# Substitutions in a minibinder against FdhD

The target is protein FdhD from Methanomicrobia, possibly a single domain of it.

Target sequence: MSGCGGNSSFLDETKLPQIKSNLKIHTNDLLRGVKSILDSDLHRATGGVHIVGLLNTTGKICIVEDIGRHNALDKAIGYGLKRDVSFNETFIACTGRISSEIALKCAAANIPIIASKGATTSLAINIAEKTGLCIVAFVRGRRLNIYTNPERVADQD

Starting binder: QRNFLIAYYKGGRLQYYVVNGKTIPAPPAAPPGSSEEEELEAQEALADALMAEYFYDDEDDDD

Here is the predicted structure of the unmutated complex.
């Protein structure tokens, strides 16, 4: 008889990371962050590259490109780790869809805000609500959607 | 510094817009049996009207 009677799904108490941050960012800074990613993308003649920016209130910490959006985010986090960045005072700007995996990676890294030109998913929103992540999506022109934890964004200067 | 049209969501559903210091409630929920696409179209129609009202400005975009 097998000695392994349990399974990991029985432990449905998966602990989600909890973001600890007092960061509050103005909408203009979010727009500038996403715009800086788009400007970096101006020289791309071919599709298939995703761009992720790690930023704080003073500007860009890094801009990373990769054919996979999850790998681009991993590279940006890795860059910040090597430089001892205070992730709780940063935000991610990106062009790709904010998936549940992207949301989880931000939360695990203690990054309080992610802003994308693209969409988000209901699973990402659910994770963000449980972890304290602020999701900003469909950033374009003078328009954006805030899906979770809106207190992290100030809408006036 | 320029204002934004900001759509605020809770539980994945649109709650209101804020633009130029004004809070504009989302359109009423669609009646039972209506499609989600119809509800989204009403939301986008309102957003488009608000953008036209507050951001008629050729500087930002040259379609």
């Amino acid at each position: 008889m097998s000695g392994c009677g349990g399974n990991s799904s029985f432990l449905d108490e998966t602990k989600l990371p909890q973001i600890k941050s007092n960061l509050k960012i103005h909408t203009n800074d979010l727009l500038r962050g996403v715009k800086s990613i788009l400007d970096s993308d101006l020289h791309r003649a071919t599709g298939g590259v995703h761009i992720v920016g790690l930023l704080n209130t003073t500007g860009k910490i890094c801009i990373v490109e990769d054919i996979g959006r999850h790998n681009a985010l991993d590279k940006a986090i890795g860059y910040g780790l090597k430089r001892d960045v205070s992730f709780n005072e940063t935000f991610i700007a990106c062009t790709g869809r904010i998936s549940s995996e992207i949301a989880l990676k931000c939360a695990a890294a203690n990054i309080p805000i992610i802003a994308s030109k693209g969409a988000t998913t209901s699973l990402a929103i659910n994770i963000a609500e449980k972890t304290g992540l602020c999701i900003v999506a469909f950033v374009r022109g003078r328009r954006l959607n805030i899906y979770t934890n809106p207190e992290r964004v100030a809408d006036q200067d | 510094q320029r204002n934004f049209l900001i759509a605020y969501y809770k539980g994945g559903r649109l709650q209101y817009y804020v633009v130029n210091g004004k809070t504009i409630p989302a359109p009423p929920a669609a009646p039972p049996g209506s499609s989600e696409e119809e509800e989204l179209e009403a939301q986008e129609a309102l957003a488009d009207a608000l953008m036209a009202e507050y951001f008629y400005d050729d500087e930002d975009d040259d379609d």

All structures and binding changes here are computed predictions, not experimental observations.

## A47W

If A47W were adopted, would it be worth keeping?

Result: No, predicted binding declines sharply. The binder's helical Ala47 only grazes target Arg143, and with tryptophan there the model cannot place the binder reliably. The large ring may have too little room. The starting design remains the reference.

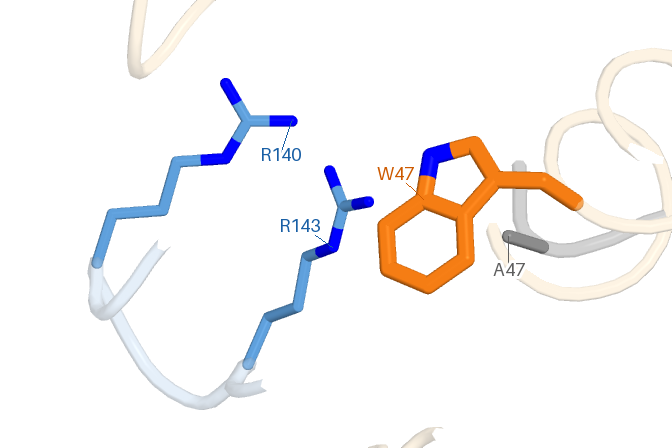
A47W near target Arg140 and Arg143, with the old side chain gray, the new one orange and target residues blue. These views use one predicted model apiece and draw its polar contacts as dashes; only those that persist from model to model count as bonds in the text.

## Q1S + F4Y + A7Q

What is the call on Q1S + F4Y + A7Q: keep, cut or indifferent?

Result: Keep; predicted binding improves, and this variant becomes the reference. At the binder's tip, Ser1 trades contact with target Asp157 for a backbone hydrogen bond to Asn28. Binder Tyr4 retains phenylalanine's packing against target Thr27, Asn28, Leu31 and Arg142, and adds hydrogen bonds to the backbone of Asp155 and Gln156, as its hydroxyl allows. In the binder's first strand, Gln7 keeps the backbone pairing with target Leu144 and Ile146 and gains a hydrogen bond to Arg143. Any of these could contribute.

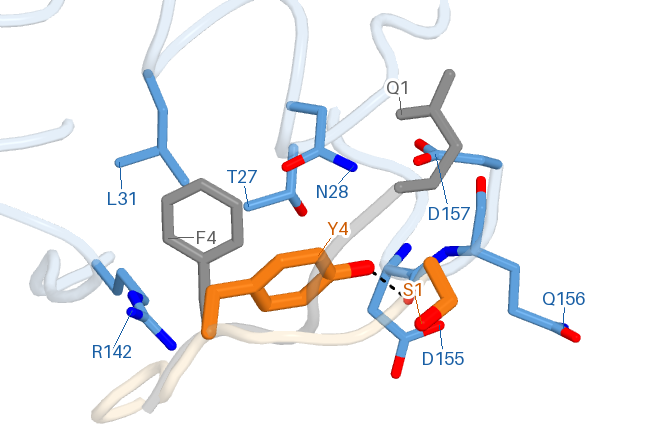
F4Y and Q1S with target Thr27, Asn28, Leu31, Arg142 and Asp155 to Asp157.

## Y9Q + A47M + F55L

What does Y9Q + A47M + F55L do to affinity?

Result: It greatly lowers predicted affinity, leaving no dependable binding arrangement. In the reference, binder Tyr9 rests against target Asn145 and Tyr147, and binder Phe55 against Arg142. Both rings are removed while position 47 grows again, so the cause is unresolved.

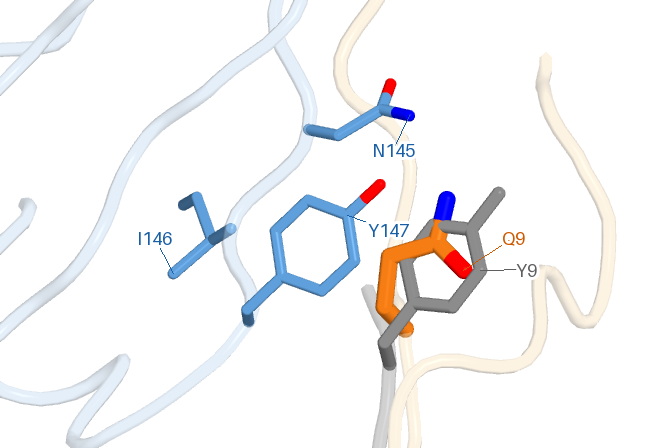
Y9Q with target Asn145, Ile146 and Tyr147.

## I6S + E44W

Would I6S + E44W be worth adopting?

Result: No, modelled binding falls steeply. Binder Ile6 gives up its packing against target Thr27, Leu144 and Ile146, and serine instead hydrogen-bonds to Asp155. In the binder's helix, Trp44 lies against target Phe138 and Arg143, replacing a salt bridge to that arginine. Binder Leu5 and Gln7 also lose contacts with Arg143. New contacts elsewhere apparently cannot compensate.

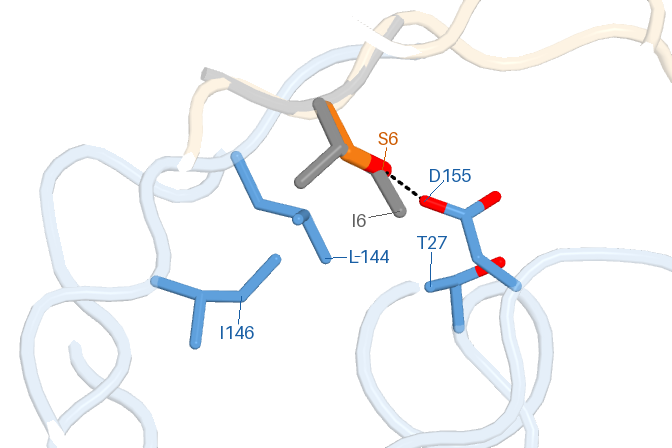
I6S with target Thr27, Leu144, Ile146 and Asp155.

## N3L + I6K

Keep, cut or indifferent on N3L + I6K?

Result: Cut; predicted binding is far worse, and the binder's position becomes uncertain. Its loop residue Asn3 had touched target Arg142. Lysine at binder position 6 brings a charge to the largely nonpolar patch around target Leu144 and Ile146, a plausible but unisolated cause.

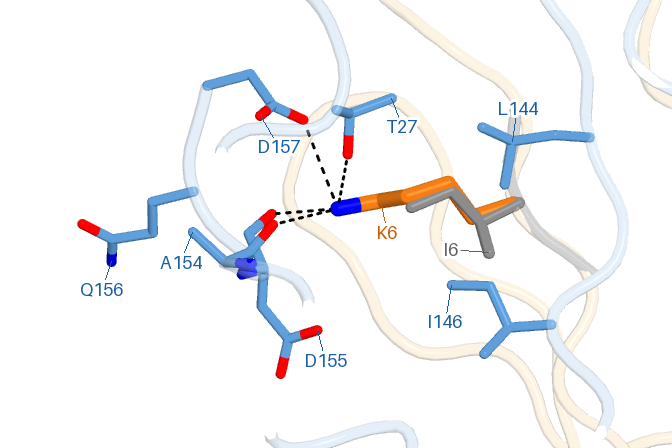
I6K with target Thr27, Leu144, Ile146 and Ala154 to Asp157.

## Q7T

How does Q7T affect affinity?

Result: It lowers predicted affinity substantially. Binder Thr7 preserves the backbone pairing and the contact with target Asn145, but loses glutamine's hydrogen bond to Arg143. Threonine is probably too short to reach, suggesting that strand pairing alone does not get the most from this position.

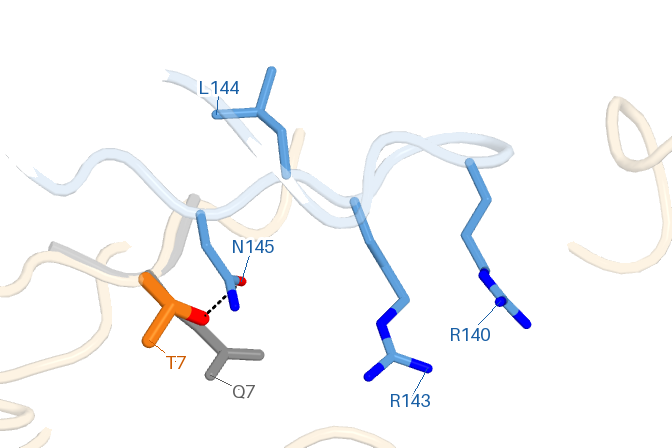
Q7T with target Arg140, Arg143, Leu144 and Asn145.

## M51R + F55I

Is M51R + F55I worth keeping?

Result: No, computed binding drops sharply, with no trustworthy complex. Binder Met51, in the helix, and Phe55, in the following loop, had lain against target Arg143 and Arg142 respectively. An added arginine could repel these positive neighbours, and isoleucine lacks the flat ring; either might matter.

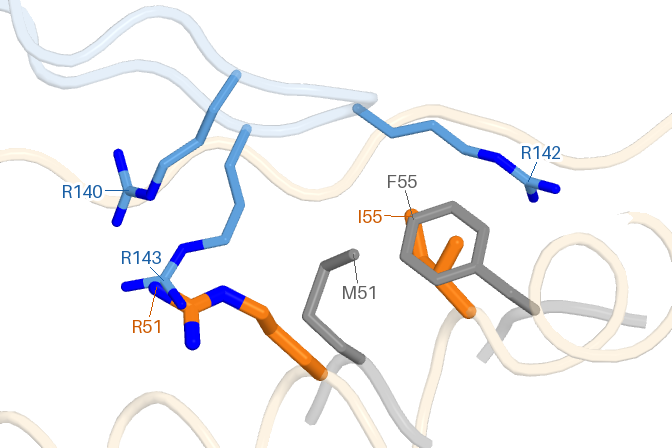
M51R and F55I laid onto the earlier design's pose, near target Arg140, Arg142 and Arg143.

## R2H + L5F + M51D

What is the verdict on R2H + L5F + M51D?

Result: Cut; predicted binding worsens greatly, and the model finds no convincing placement. Binder Arg2 had touched target Gln156, while binder Leu5 and Met51 flanked Arg143. Variants with either charge at position 51 have now fared badly, hinting that nonpolar packing matters there, though both carry other substitutions.

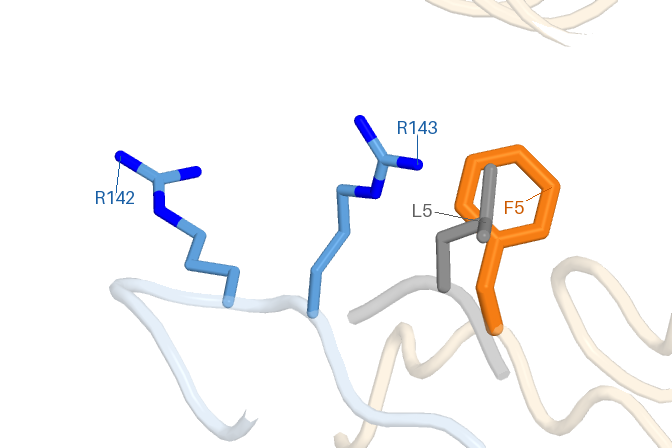
L5F laid onto the earlier design's pose, beside target Arg142 and Arg143.

## Y8V + E53K

What happens to affinity with Y8V + E53K?

Result: Predicted affinity rises, making this the new reference. Binder Val8 still touches target Pro150 but loses tyrosine's contact with Ile146, and binder Leu5 slips off Arg143. Helix position 53 has no lasting target contact before or after. The contacts do not explain the gain, although valine generally suits strands and lysine reduces the binder's strong negative charge.

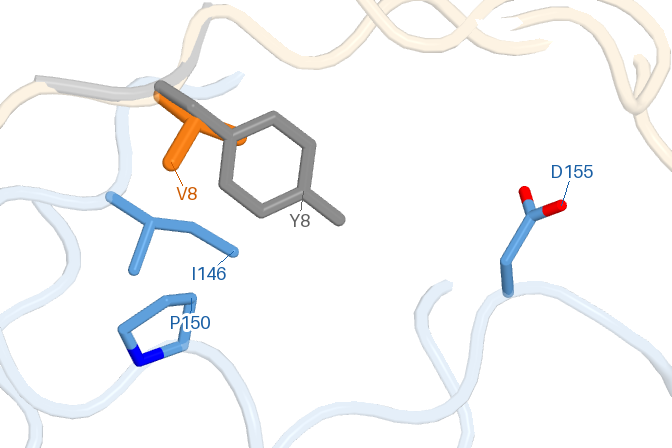
Y8V with target Ile146, Pro150 and Asp155.

## Y9F + G11M

Would Y9F + G11M be worth adopting?

Result: No, predicted binding declines. Binder Phe9 keeps tyrosine's contacts with target Asn145, Ile146 and Tyr147, and the binder's loop position 11 still only brushes Glu129. Nothing in these contacts accounts for the decline.

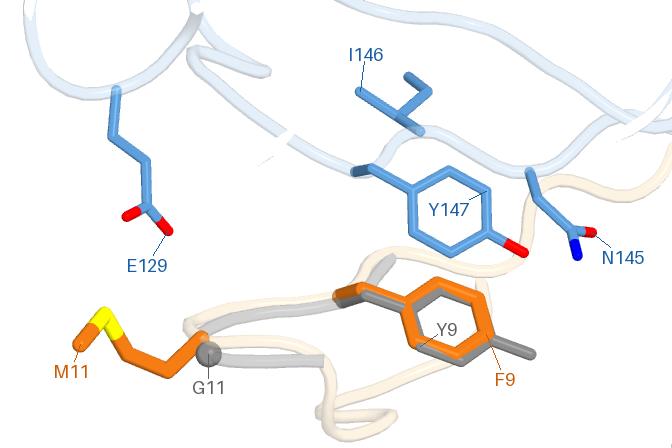
Y9F and G11M with target Glu129, Asn145, Ile146 and Tyr147.

## Q7K + Y9D + V18I

Keep, cut or indifferent on Q7K + Y9D + V18I?

Result: Cut; modelled binding is much worse, with no reliable docked structure. Binder Lys7 puts a positive charge where glutamine bonded to target Arg143, and Asp9 removes the ring beside target Tyr147. Val18, in the binder's second strand, had touched target Asp155. Repulsion and lost packing are both plausible causes.

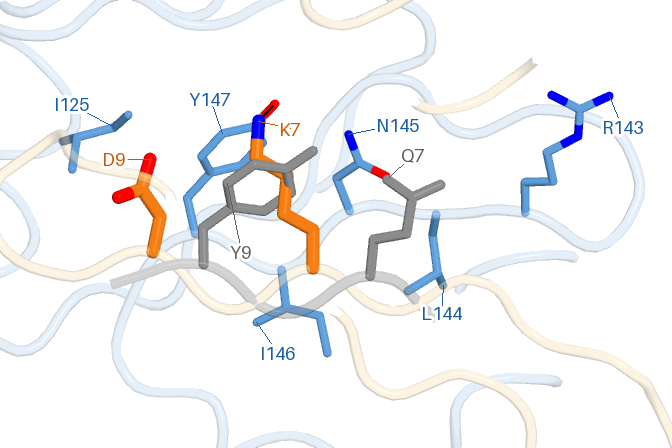
Q7K and Y9D with target Ile125 and Arg143 to Tyr147.

## D48Q

What does D48Q do to affinity?

Result: It raises predicted affinity, and the variant becomes the reference. The binder's helical Asp48 formed a salt bridge with target Arg143, which Gln48 hardly contacts, while binder Leu5 regains its packing on that arginine. With binder Glu44 already pairing with Arg143, another acid may be unnecessary, and removing it could let the arginine settle against Leu5.

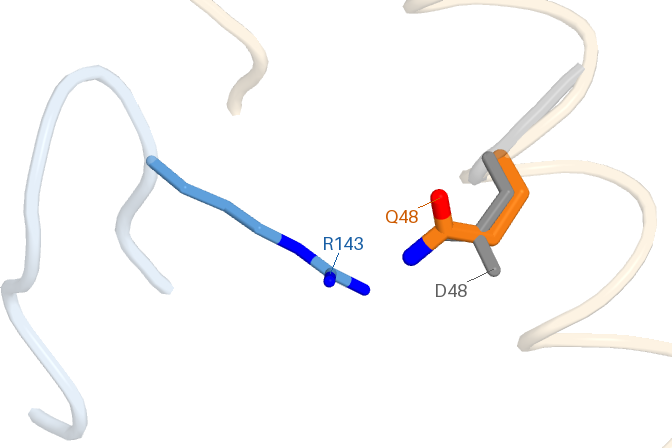
D48Q beside target Arg143.

## L5P + Q7L

Is L5P + Q7L worth keeping?

Result: No, predicted binding falls steeply, and no credible complex emerges. Binder Leu5 pairs its backbone with target Arg142 and Leu144, and proline lacks the amide hydrogen needed for full pairing. Leucine at binder position 7 also cannot replace glutamine's side-chain hydrogen bond to Arg143. Both probably hurt.

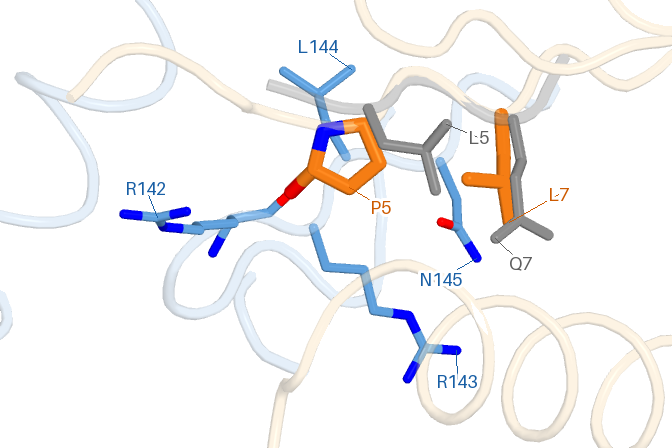
Q7L and L5P with target Arg142 to Asn145.

## F55M

What is the call on F55M?

Result: Indifferent; predicted binding is about flat, so Phe55 stays. Methionine makes only slight contact with target Arg142, where the ring had packed, while binder Arg2 and Asn3 gain hydrogen bonds to Asp155 and Arg142 respectively. A ring here seems dispensable, so its loss alone may not explain the earlier declines.

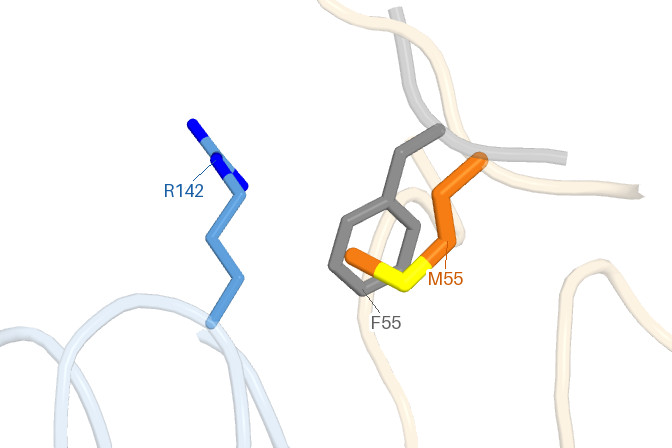
F55M beside target Arg142.

## I6V + G11H

How does I6V + G11H affect affinity?

Result: It leaves predicted affinity essentially unchanged, and the reference stands. Binder Val6 still packs against target Leu144 and Ile146 but misses Thr27, while His11, like glycine, skims Glu129. Binder Arg2 and Tyr4 lose some packing. Compared with the serine and lysine variants, this suggests position 6 favors a branched, nonpolar side chain.

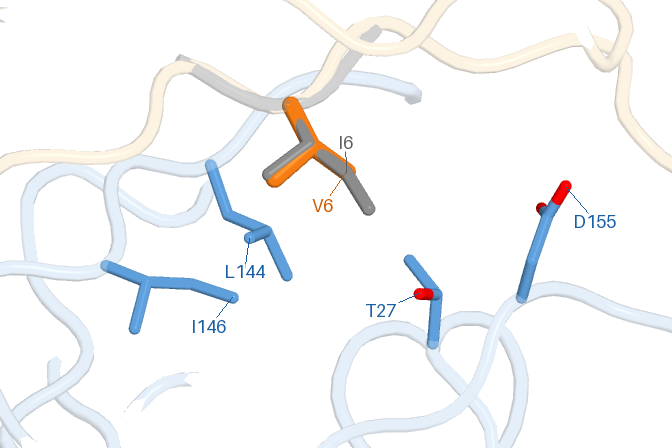
I6V with target Thr27, Leu144, Ile146 and Asp155.

## N3W + Y4T + Y9F

Would N3W + Y4T + Y9F be worth adopting?

Result: No, computed binding declines greatly. Binder Thr4 touches target Thr27, Leu31 and Leu144 but loses tyrosine's contacts with Asn28, Arg142, Asp155 and Gln156. Binder Trp3 holds Arg142 only through a backbone hydrogen bond, Phe9 loses packing on Ile146, and Arg2 loses its salt bridge to Asp155. Removing Tyr4 looks the likeliest cause, though it is not tested alone.

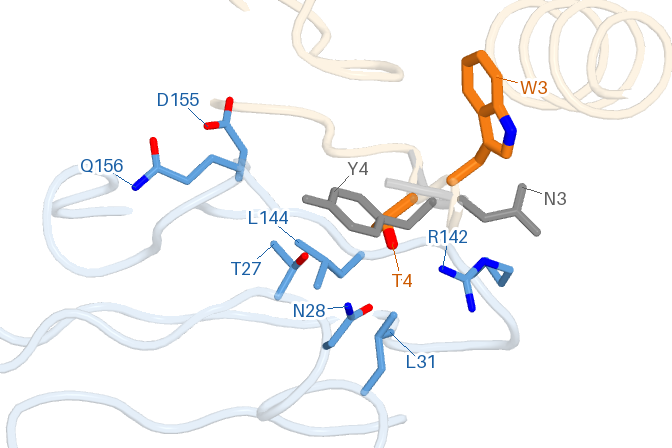
Y4T and N3W with target Thr27, Asn28, Leu31, Arg142, Leu144, Asp155 and Gln156.

## E36A

Keep, cut or indifferent on E36A?

Result: Cut; predicted binding worsens. Neither residue at this binder helix position steadily touches the target. Yet binder Arg2 loses its hold on target Asp155 and Gln156, and Asn3 its packing on Arg142, while Tyr4 gains a hydrogen bond to Asn28. The effect appears indirect, and its route is unclear.

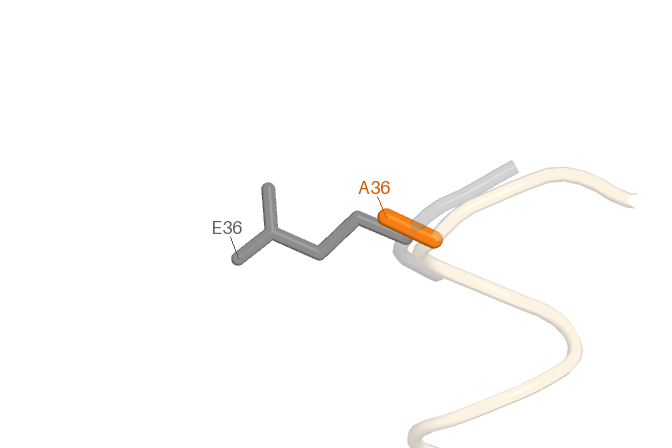
E36A, with no target residue close enough to be drawn.

## What this target wants from a binder

The best design carries Q1S + F4Y + A7Q + Y8V + D48Q + E53K. It is predicted to bind far better than the starting design, with a confidently modelled interface.

Final binder: SRNYLIQVYKGGRLQYYVVNGKTIPAPPAAPPGSSEEEELEAQEALAQALMAKYFYDDEDDDD

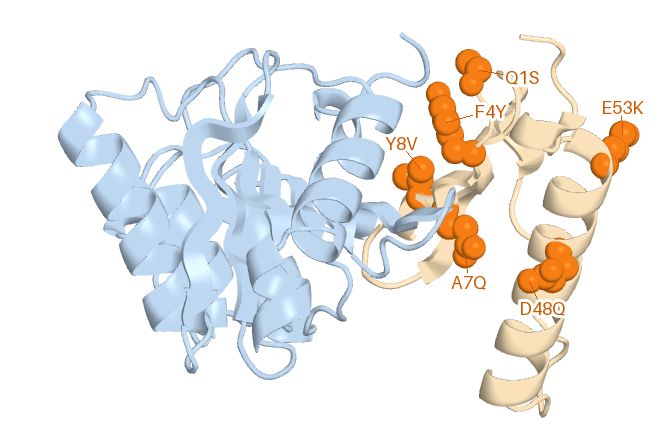
The final complex, with the target pale blue, the binder pale orange and side chains that differ from the start as orange spheres.

The predictions favor a binder strand, residues 5 to 9, paired with the target backbone from Arg142 to Ile146. Along it they favor leucine at 5, isoleucine or valine at 6 against the nonpolar patch, glutamine at 7 reaching Arg143, and tyrosine at 9 beside Tyr147. Valine suffices at 8. Just before the strand, binder Tyr4 combines packing near target Leu31 with hydrogen bonds to Asp155 and Gln156, supported by binder Arg2 and Asn3.

From the binder's helix, the predictions favor Glu44 and Met51 against target Arg143, neutral glutamine over aspartate at 48, and small alanine at 47. Phenylalanine or methionine serves at 55.

They disfavor tryptophan at 47, threonine at 7 and alanine at the distant position 36. On weaker evidence from combined substitutions, they also argue against proline at 5, polar residues at 6, charges at 51, and replacing Tyr4 or Tyr9.